# Side-chain swaps in a minibinder against an Archaeoglobi PhoU domain-containing protein

Target, a PhoU domain-containing protein from Archaeoglobi: MKFVDEEIRKIEEEVLRLHEVAKEATKLLFRSMRGDKTVIREILKLEELSDELEVKIHDDCAHFIMRFHPVAKNLRFALGIFRISSAYERIVDLALEISLYDCKFRERIFGAEEPLMAMFETLEKAFGELKIPTESMIGLDDIIDGIYIEGLEEVERDFRCVDEVLAIRHIERIGDLLCKIATRLVYIKEGKWVWIK

Starting binder: MSDDKKEAEKKIQEKFDELFPEFDKVIKQIPEKKDSSDNSEESKEKSKELYKALMKLFDALEDLLDEELRLLQEEEKKKK

Predicted starting complex, target first:
């Protein structure tokens, strides 16, 4: 049992590192969208690091399953961690994709930054807790969904560039991925899925 | 929580236990790495093999996990 708990703590630390990489990439994404293209080099480094962390987490997950033949909570951990790590890596990929767009963005899309950062912070707190604040995640995702719907309406009335449409869509996908991470954390800790959307 | 949700969790465990011997056999056939931080081309190929084994295992469980999500979505609709 001590060896299982030690390996779980190790993998959790790796996931928290990946979480911080995705959070930082998302912060820099909004700076790139505002015109600071000097941050793209840092987002590229974060994308490389996220790939390395995901590979390490997957390797550790495979050896965890082989070594411990997990049951109950430990099986939920292995299943959830695999999917959580992939979701974080996808968030970093999306942040890089948007950061490369060359477009003047309307103000509405920048309203997504605050709720996205709050989602990351909510997940940070949840890693150490027995219960996940799913109501908070739902409320934050509703704000991002509103930005998505209204952003598409603005583009419909006054189309300017394809990259703006893609950015609006990808920002919504980042919020969706954060909600899926929250769902998987509930699965690990409580043994059930919850419907966040 | 509904009995259907508890049955879905049990089915996931039973399916995993059924699949574990093949997963264990496949992983043991992949040459061991002495250090998971090793970045050689040989080490990268071993990591790809481990990933493939995980994907095979989790794809086989995917239908059961999707059924659990469906049951949850039905329960949330009843609350509305």
């Amino acid at each position: 049992m001590k060896f299982v708990d030690e390996e779980i703590r190790k993998i959790e630390e790796e996931v928290l590192r990946l979480h911080e990489v995705a959070k930082e990439a998302t912060k820099l994404l909004f700076r790139s969208m505002r015109g600071d293209k000097t941050v793209i080099r840092e987002i590229l480094k974060l994308e490389e690091l996220s790939d390395e962390l995901e590979v390490k987490i997957h390797d550790d997950c495979a050896h965890f399953i082989m070594r411990f033949h997990p049951v109950a909570k430990n099986l939920r951990f292995a299943l959830g961690i695999f999917r959580i790590s992939s979701a974080y890596e996808r968030i970093v990929d999306l942040a890089l994709e948007i950061s490369l767009y060359d477009c003047k963005f309307r103000e509405r899309i920048f309203g997504a930054e605050e709720p996205l950062m709050a989602m990351f912070e909510t997940l940070e707190k949840a890693f150490g807790e027995l219960k996940i604040p799913t109501e908070s995640m739902i409320g934050l995702d509703d704000i991002i969904d509103g930005i998505y719907i209204e952003g598409l309406e603005e583009v419909e009335r006054d189309f300017r560039c394809v990259d703006e449409v893609l950015a609006i869509r990808h920002i919504e996908r980042i919020g969706d991925l954060l909600c899926k991470i929250a769902t998987r954390l509930v699965y690990i800790k409580e043994g059930k899925w919850v419907w966040i959307k | 929580m509904s009995d259907d949700k508890k049955e879905a969790e049990k089915k996931i465990q039973e399916k995993f236990d059924e699949l574990f011997p093949e997963f264990d056999k496949v992983i043991k056939q992949i040459p061991e790495k002495k250090d998971s931080s090793d970045n050689s081309e040989e080490s990268k190929e071993k990591s790809k093999e481990l990933y493939k084994a995980l994907m095979k295992l989790f794809d086989a469980l995917e239908d059961l996990l999707d059924e659990e999500l469906r049951l949850l979505q039905e329960e949330e609709k009843k609350k509305k």

None of these binders was made or assayed, and all structures and effects on binding are predictions.

## Step 1: E9D and Q13R

In the binder's first helix, Glu9 grazed target Tyr187, Gly191 and Lys192, while Gln13 hydrogen-bonded to the backbone of target Pro70 and Ala72 and rested on Val71. Predicted affinity decreased sharply, and the starting design remained the incumbent. The variant had no reliable binding pose. Arginine may be too long to reproduce glutamine's backbone bonds, although neither swap was tested alone.

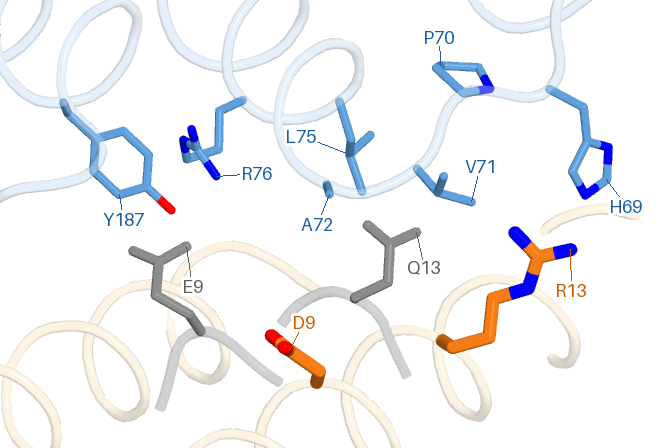
Q13R and E9D near target Pro70, Val71, Ala72 and Tyr187, with old side chains gray, new ones orange and target residues blue. The close-ups each come from a single predicted structure, whose polar contacts are dashed; the text counts only contacts that most of the models share.

## Step 2: E68M and E76A

In the binder's second helix, Glu68 lay against target Trp193 and hydrogen-bonded to it, and Glu76 brushed target Trp195. The calculation strongly disfavored the pair, which was dropped. No dependable placement emerged. Methionine could have packed on the indole ring but would have been a poor hydrogen-bond partner.

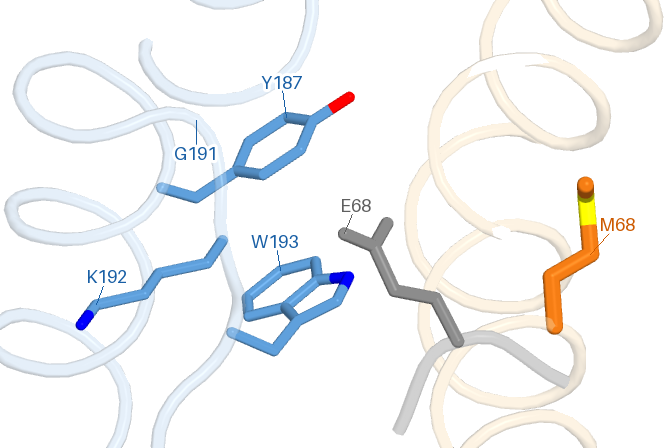
E68M beside target Tyr187 and Trp193, with the variant superposed on the earlier pose.

## Step 3: F16Q, I27L, L54Q and L72M

Binder Phe16 covered target Ile65, His69, Pro70 and Leu75, and Ile27 met target Met66. On the second helix, Leu54 sat against target His58, Cys61, Ala62 and Phe82, and Leu72 against target Trp193, Val194 and Trp195. The set was predicted to be severely damaging and was discarded. Its pose was uncertain, plausibly because the glutamines brought polar amides into largely nonpolar sites.

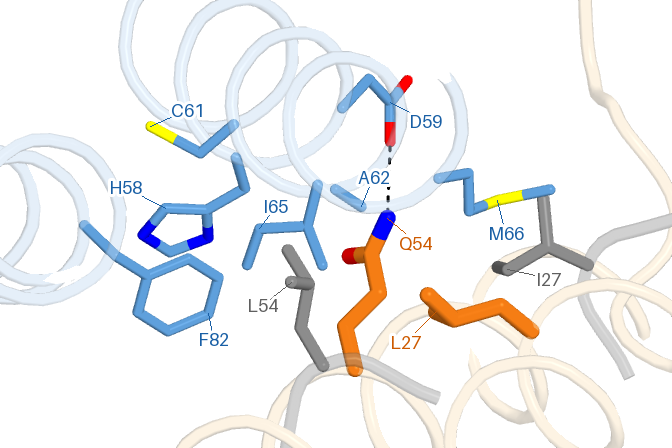
L54Q and I27L near target His58, Ala62, Met66 and Phe82.

## Step 4: F20H and E76D

Phe20, on the binder's first helix, contacted target Ile65, Met66 and His69, whereas Glu76 only skimmed target Trp195. A large decrease in predicted affinity left the incumbent in place. The variant could not be positioned with confidence. Histidine is smaller and more polar than phenylalanine, but the loss could not be assigned to either swap.

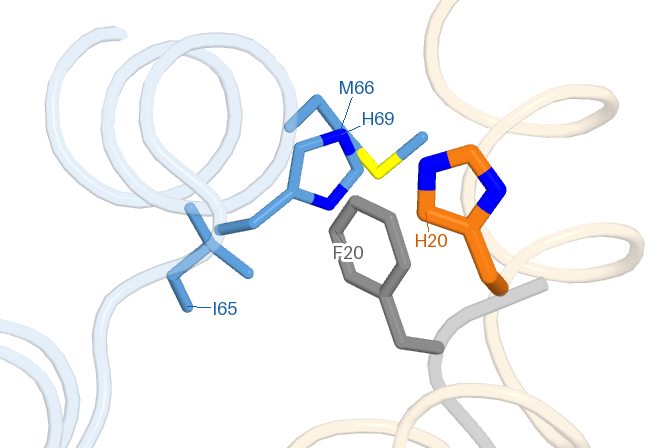
F20H beside target Ile65, Met66 and His69.

## Step 5: S47L and Q73I

On the binder's second helix, Ser47 hydrogen-bonded to target Asp59, and Gln73 leaned on target Trp195. These swaps were disfavored by the calculation and were not kept. The binding geometry was unresolved. Replacing a hydroxyl with hydrocarbon beside the target's carboxylate may have been costly.

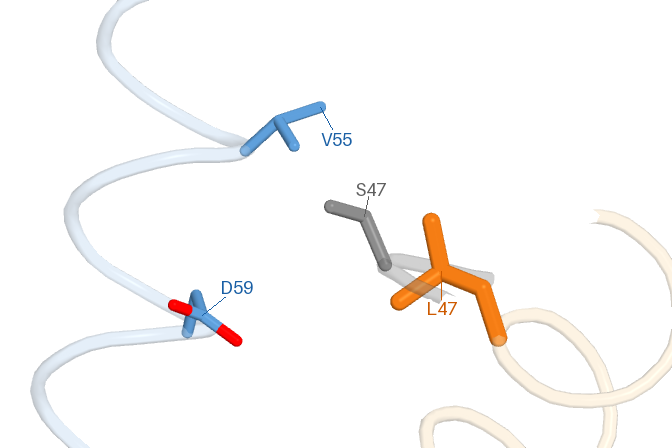
S47L near target Val55 and Asp59.

## Step 6: F20W, F23W, S36A and L50E

Binder Phe20 and Phe23 shared target Ile65 and Met66, also reaching His69 and Ala62, respectively. Ser36, in the binder's loop, hydrogen-bonded to target Lys56, and Leu50 lay on target Asp59, Ala62 and His63. Predicted affinity fell steeply, so the incumbent stood. No credible pose was found. Neighboring tryptophans could have crowded each other, and Glu50 could have been repelled by target Asp59.

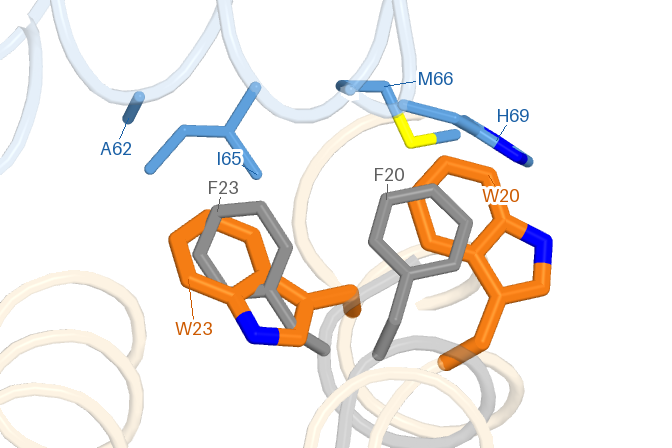
F20W and F23W against target Ala62, Ile65, Met66 and His69.

## Step 7: F16L, F20W, E62S and L72K

Binder Phe16 and Phe20 flanked target Ile65 and His69. Binder Glu62 made marginal contact with target Arg83, and Leu72 covered target Trp193 through Trp195. The combination was heavily disfavored by the calculation and set aside. Its placement was unreliable, perhaps because shrinking one side chain and enlarging the next spoiled the fit around target Ile65.

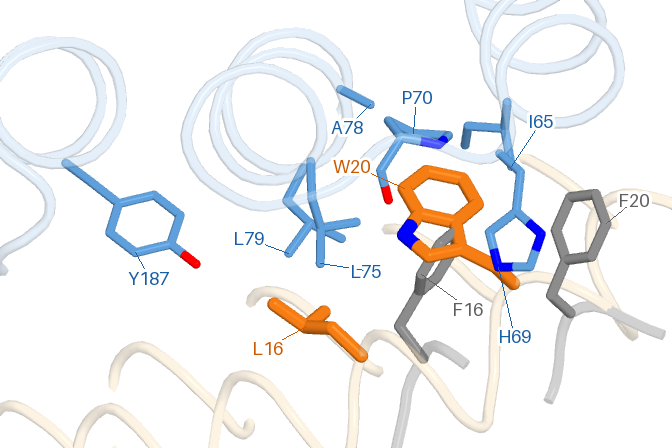
F20W and F16L near target Ile65, His69 and Leu75, with the variant overlaid on the earlier pose.

## Step 8: F23A and K80M

Binder Phe23 rested on target Ala62, Ile65 and Met66, while the terminal Lys80 had no persistent partner on the target. The swaps were predicted to be highly damaging and were rejected. No trustworthy complex resulted. F23A was the likelier cause, since a methyl group cannot fill the space of a phenyl ring.

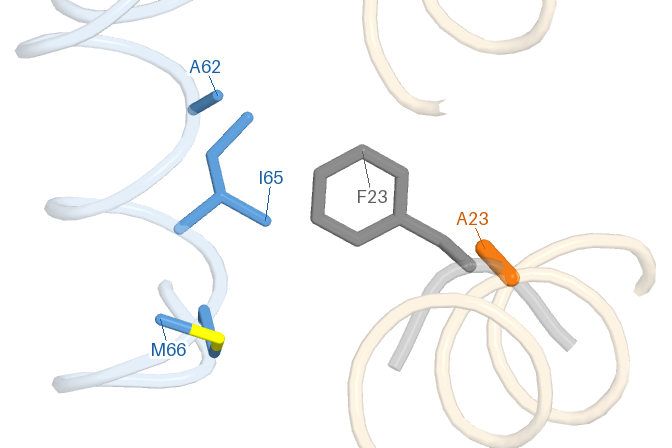
F23A beside target Ala62, Ile65 and Met66.

## Step 9: E62G and L65K

Both positions lay in the binder's second helix, where Glu62 grazed target Arg83 and Leu65 lightly touched target Tyr187 and Trp193. The incumbent was retained after a large drop in predicted affinity. The pose was undefined, and such faint contacts hardly explained the loss. Glycine may have weakened the helix, or lysine may have been unwelcome near target Arg83.

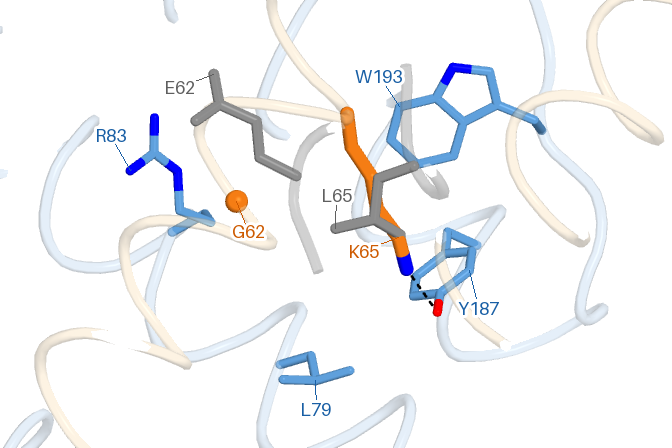
L65K and E62G near target Arg83, Tyr187 and Trp193.

## Step 10: L57M and L72V

Binder Leu57 met target Ile65, and Leu72 lay along target Trp193, Val194 and Trp195. Predicted affinity decreased, and neither swap was carried forward. The variant did not dock convincingly. Both swaps preserved nonpolar character, so methionine's flexibility or valine's lower helix propensity may have mattered.

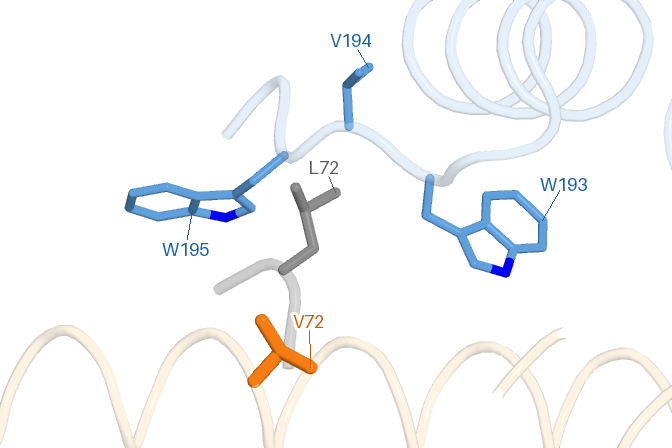
L72V beside target Trp193, Val194 and Trp195, with the variant superposed on the earlier pose.

## Step 11: F16Y and F20H

Binder Phe16 and Phe20 together covered target Ile65, Met66, His69, Pro70 and Leu75. The calculation disfavored this pair by a wide margin, leaving the incumbent unchanged. No firm pose was obtained. The added hydroxyl at position 16 may have lacked room or a polar partner, though its effect was not isolated.

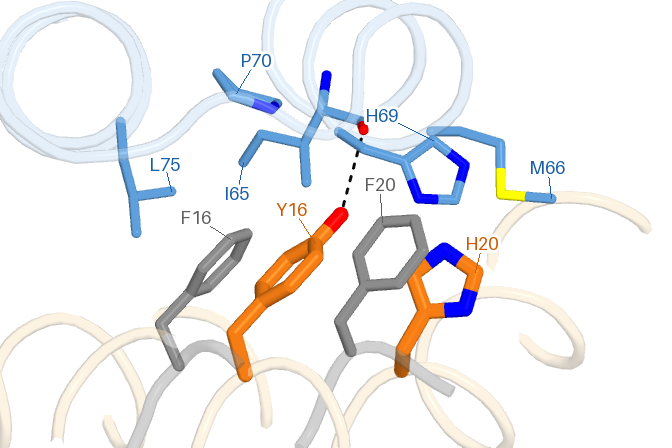
F16Y and F20H near target Ile65, His69, Pro70 and Leu75.

## Step 12: D4E and I27T

Asp4, early in the binder's first helix, had no lasting target contact, and Ile27, late in that helix, rested on target Met66. Predicted affinity increased greatly, and this variant became the incumbent.

Glu4 also stayed clear of the target, and Thr27 only brushed Met66. Binder Leu54 lost contact with target Cys61, and Leu72 with target Trp193 and Val194. These contacts did not explain the gain. Glutamate may have stabilized the helix, or the smaller threonine may have let the binder settle differently.

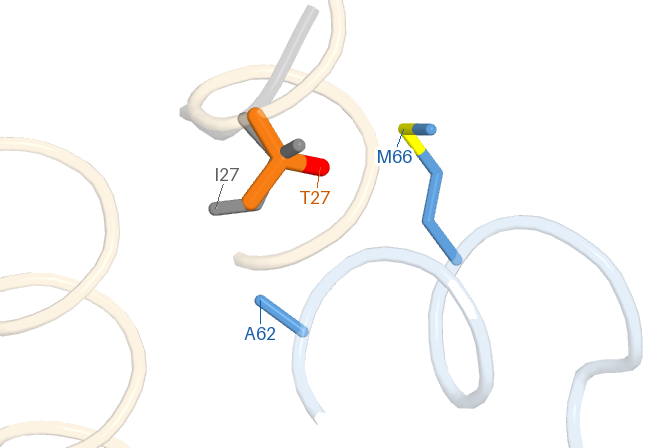
I27T near target Ala62 and Met66.

## Step 13: Q13L and K28D

In the new incumbent, binder Gln13 still bonded to the backbone of target Pro70 and Ala72 and touched Val71, while Lys28 lay against target Met66. The pair was predicted to be very damaging and was abandoned. Its pose was indeterminate. Leucine cannot form side-chain hydrogen bonds, so this result, like step 1, suggested a role for the glutamine amide. Aspartate also lacks lysine's long aliphatic stem for packing.

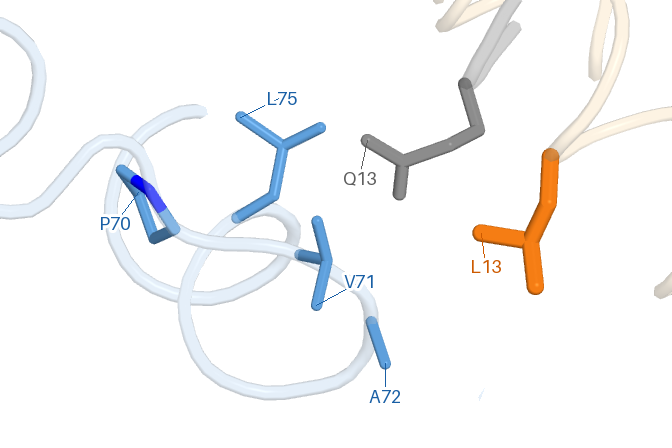
Q13L beside target Pro70, Val71, Ala72 and Leu75.

## Step 14: E62W and Q73L

Binder Glu62 now formed a salt bridge with target Arg83, and Gln73 contacted target Trp195. The swaps were predicted to be tolerated, but with affinity about level they were not adopted.

Binder Trp62 packed against target Leu79 and Arg83, and Leu73 kept the Trp195 contact. Binder Phe58, Leu65 and Leu69 gained contacts with target Cys61, Tyr187 and Trp193, respectively. The extra packing may have offset the lost salt bridge.

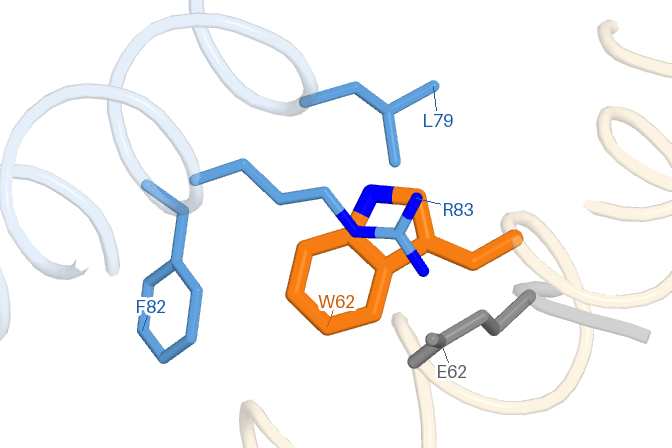
E62W near target Leu79, Phe82 and Arg83.

## Step 15: F16L, F20W, M55F and Q73L

Binder Phe16 and Phe20 bracketed target Ile65 and His69, Met55 touched target Phe82, and Gln73 met target Trp195. Predicted affinity decreased substantially, and the incumbent was kept. The complex could not be modelled reliably. Q73L had been tolerated alongside E62W, so suspicion fell on the bulkier Phe55 or on the F16L and F20W pairing shared with step 7.

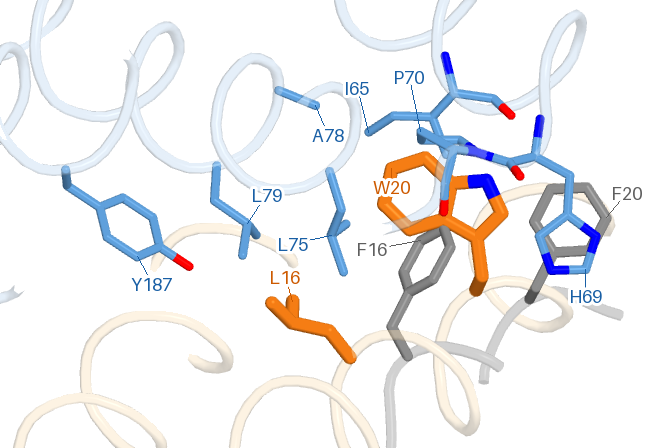
F20W and F16L near target Ile65, His69 and Pro70, with the variant overlaid on the earlier pose.

## Step 16: F20H, D24T, N39E and L72K

Binder Phe20 lay on target Ile65, Met66 and His69, Asp24 grazed target Met66, and loop residue Asn39 skimmed target Glu52. Binder Leu72 no longer had a steady target contact. The set was predicted to be advantageous and replaced the incumbent.

Binder His20 packed on target Ile65 and His69, hydrogen-bonding to the Ile65 backbone and to His69. Thr24 packed on target Met66, which Phe23 no longer reached. Glu39 sat near the like-charged target Glu52, and Lys72 remained off the interface. Binder Lys5 gained a hydrogen bond to the backbone of target Glu190, and Thr27 gained contacts with target Ala62 and His63.

The new bonds and threonine packing plausibly contributed, but no swap was isolated. F20H had appeared in disfavored variants in steps 4 and 11, and L72K in step 7, so their effects may depend on the surrounding sequence.

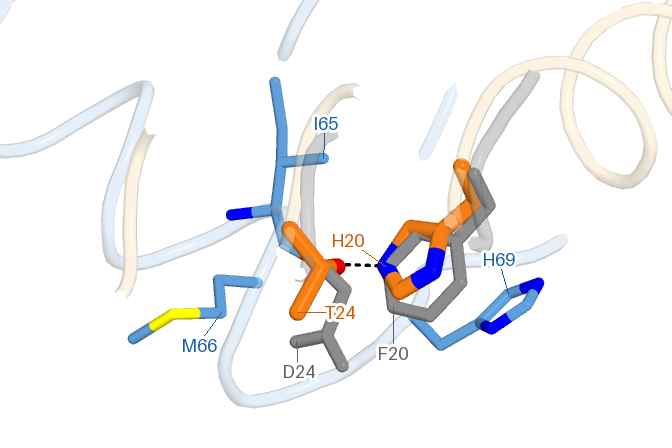
F20H and D24T beside target Ile65, Met66 and His69.

## The resulting design

The best design came from step 16 and carried D4E, F20H, D24T, I27T, N39E and L72K. Its interface was modelled with confidence, and its predicted affinity far exceeded that of the starting binder.

Final binder: MSDEKKEAEKKIQEKFDELHPEFTKVTKQIPEKKDSSDESEESKEKSKELYKALMKLFDALEDLLDEELRLKQEEEKKKK

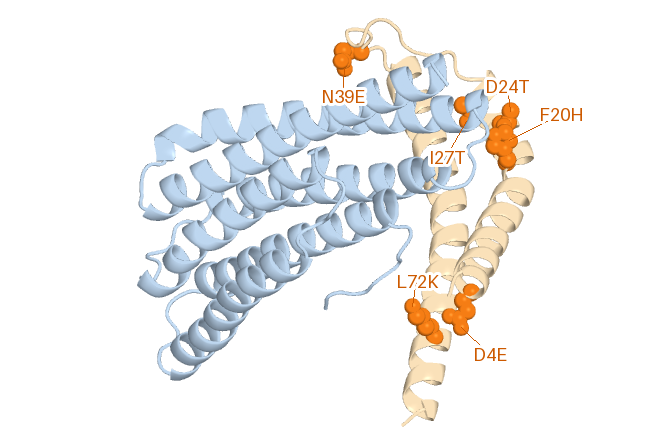
The whole final complex, with the target pale blue, the binder pale orange and side chains differing from the start as orange spheres.

## What the predictions favored at this target

The predictions favored a nonpolar core on the target surface running from His58 to Phe82. Binder Phe16, Phe23, Leu57 and Phe58 surrounded target Ile65. Leu50 lay on target Ala62, Leu61 on target Leu79, and Tyr51, Leu54 and Met55 on target Phe82. Farther along, binder Leu65 and Leu69 covered target Trp193, and Gln73 met target Trp195.

Polar side chains suited the margins. Binder Gln13 bonded to the target's Pro70 and Ala72 backbone, and Asp17 and His20 to target His69, while threonines at 24 and 27 fitted against target Met66. Binder Glu9, Asp59 and Glu62 paired with target arginines, and binder Lys33 with target Asp59. Position 62 also accepted tryptophan alongside Q73L.

The calculations disfavored every variant that replaced binder Gln13, Phe16 or Phe23, put tryptophan at 20, or placed a polar or charged residue at 50 or 54. Because swaps always came in groups, these were cautions about combinations more than verdicts on single residues.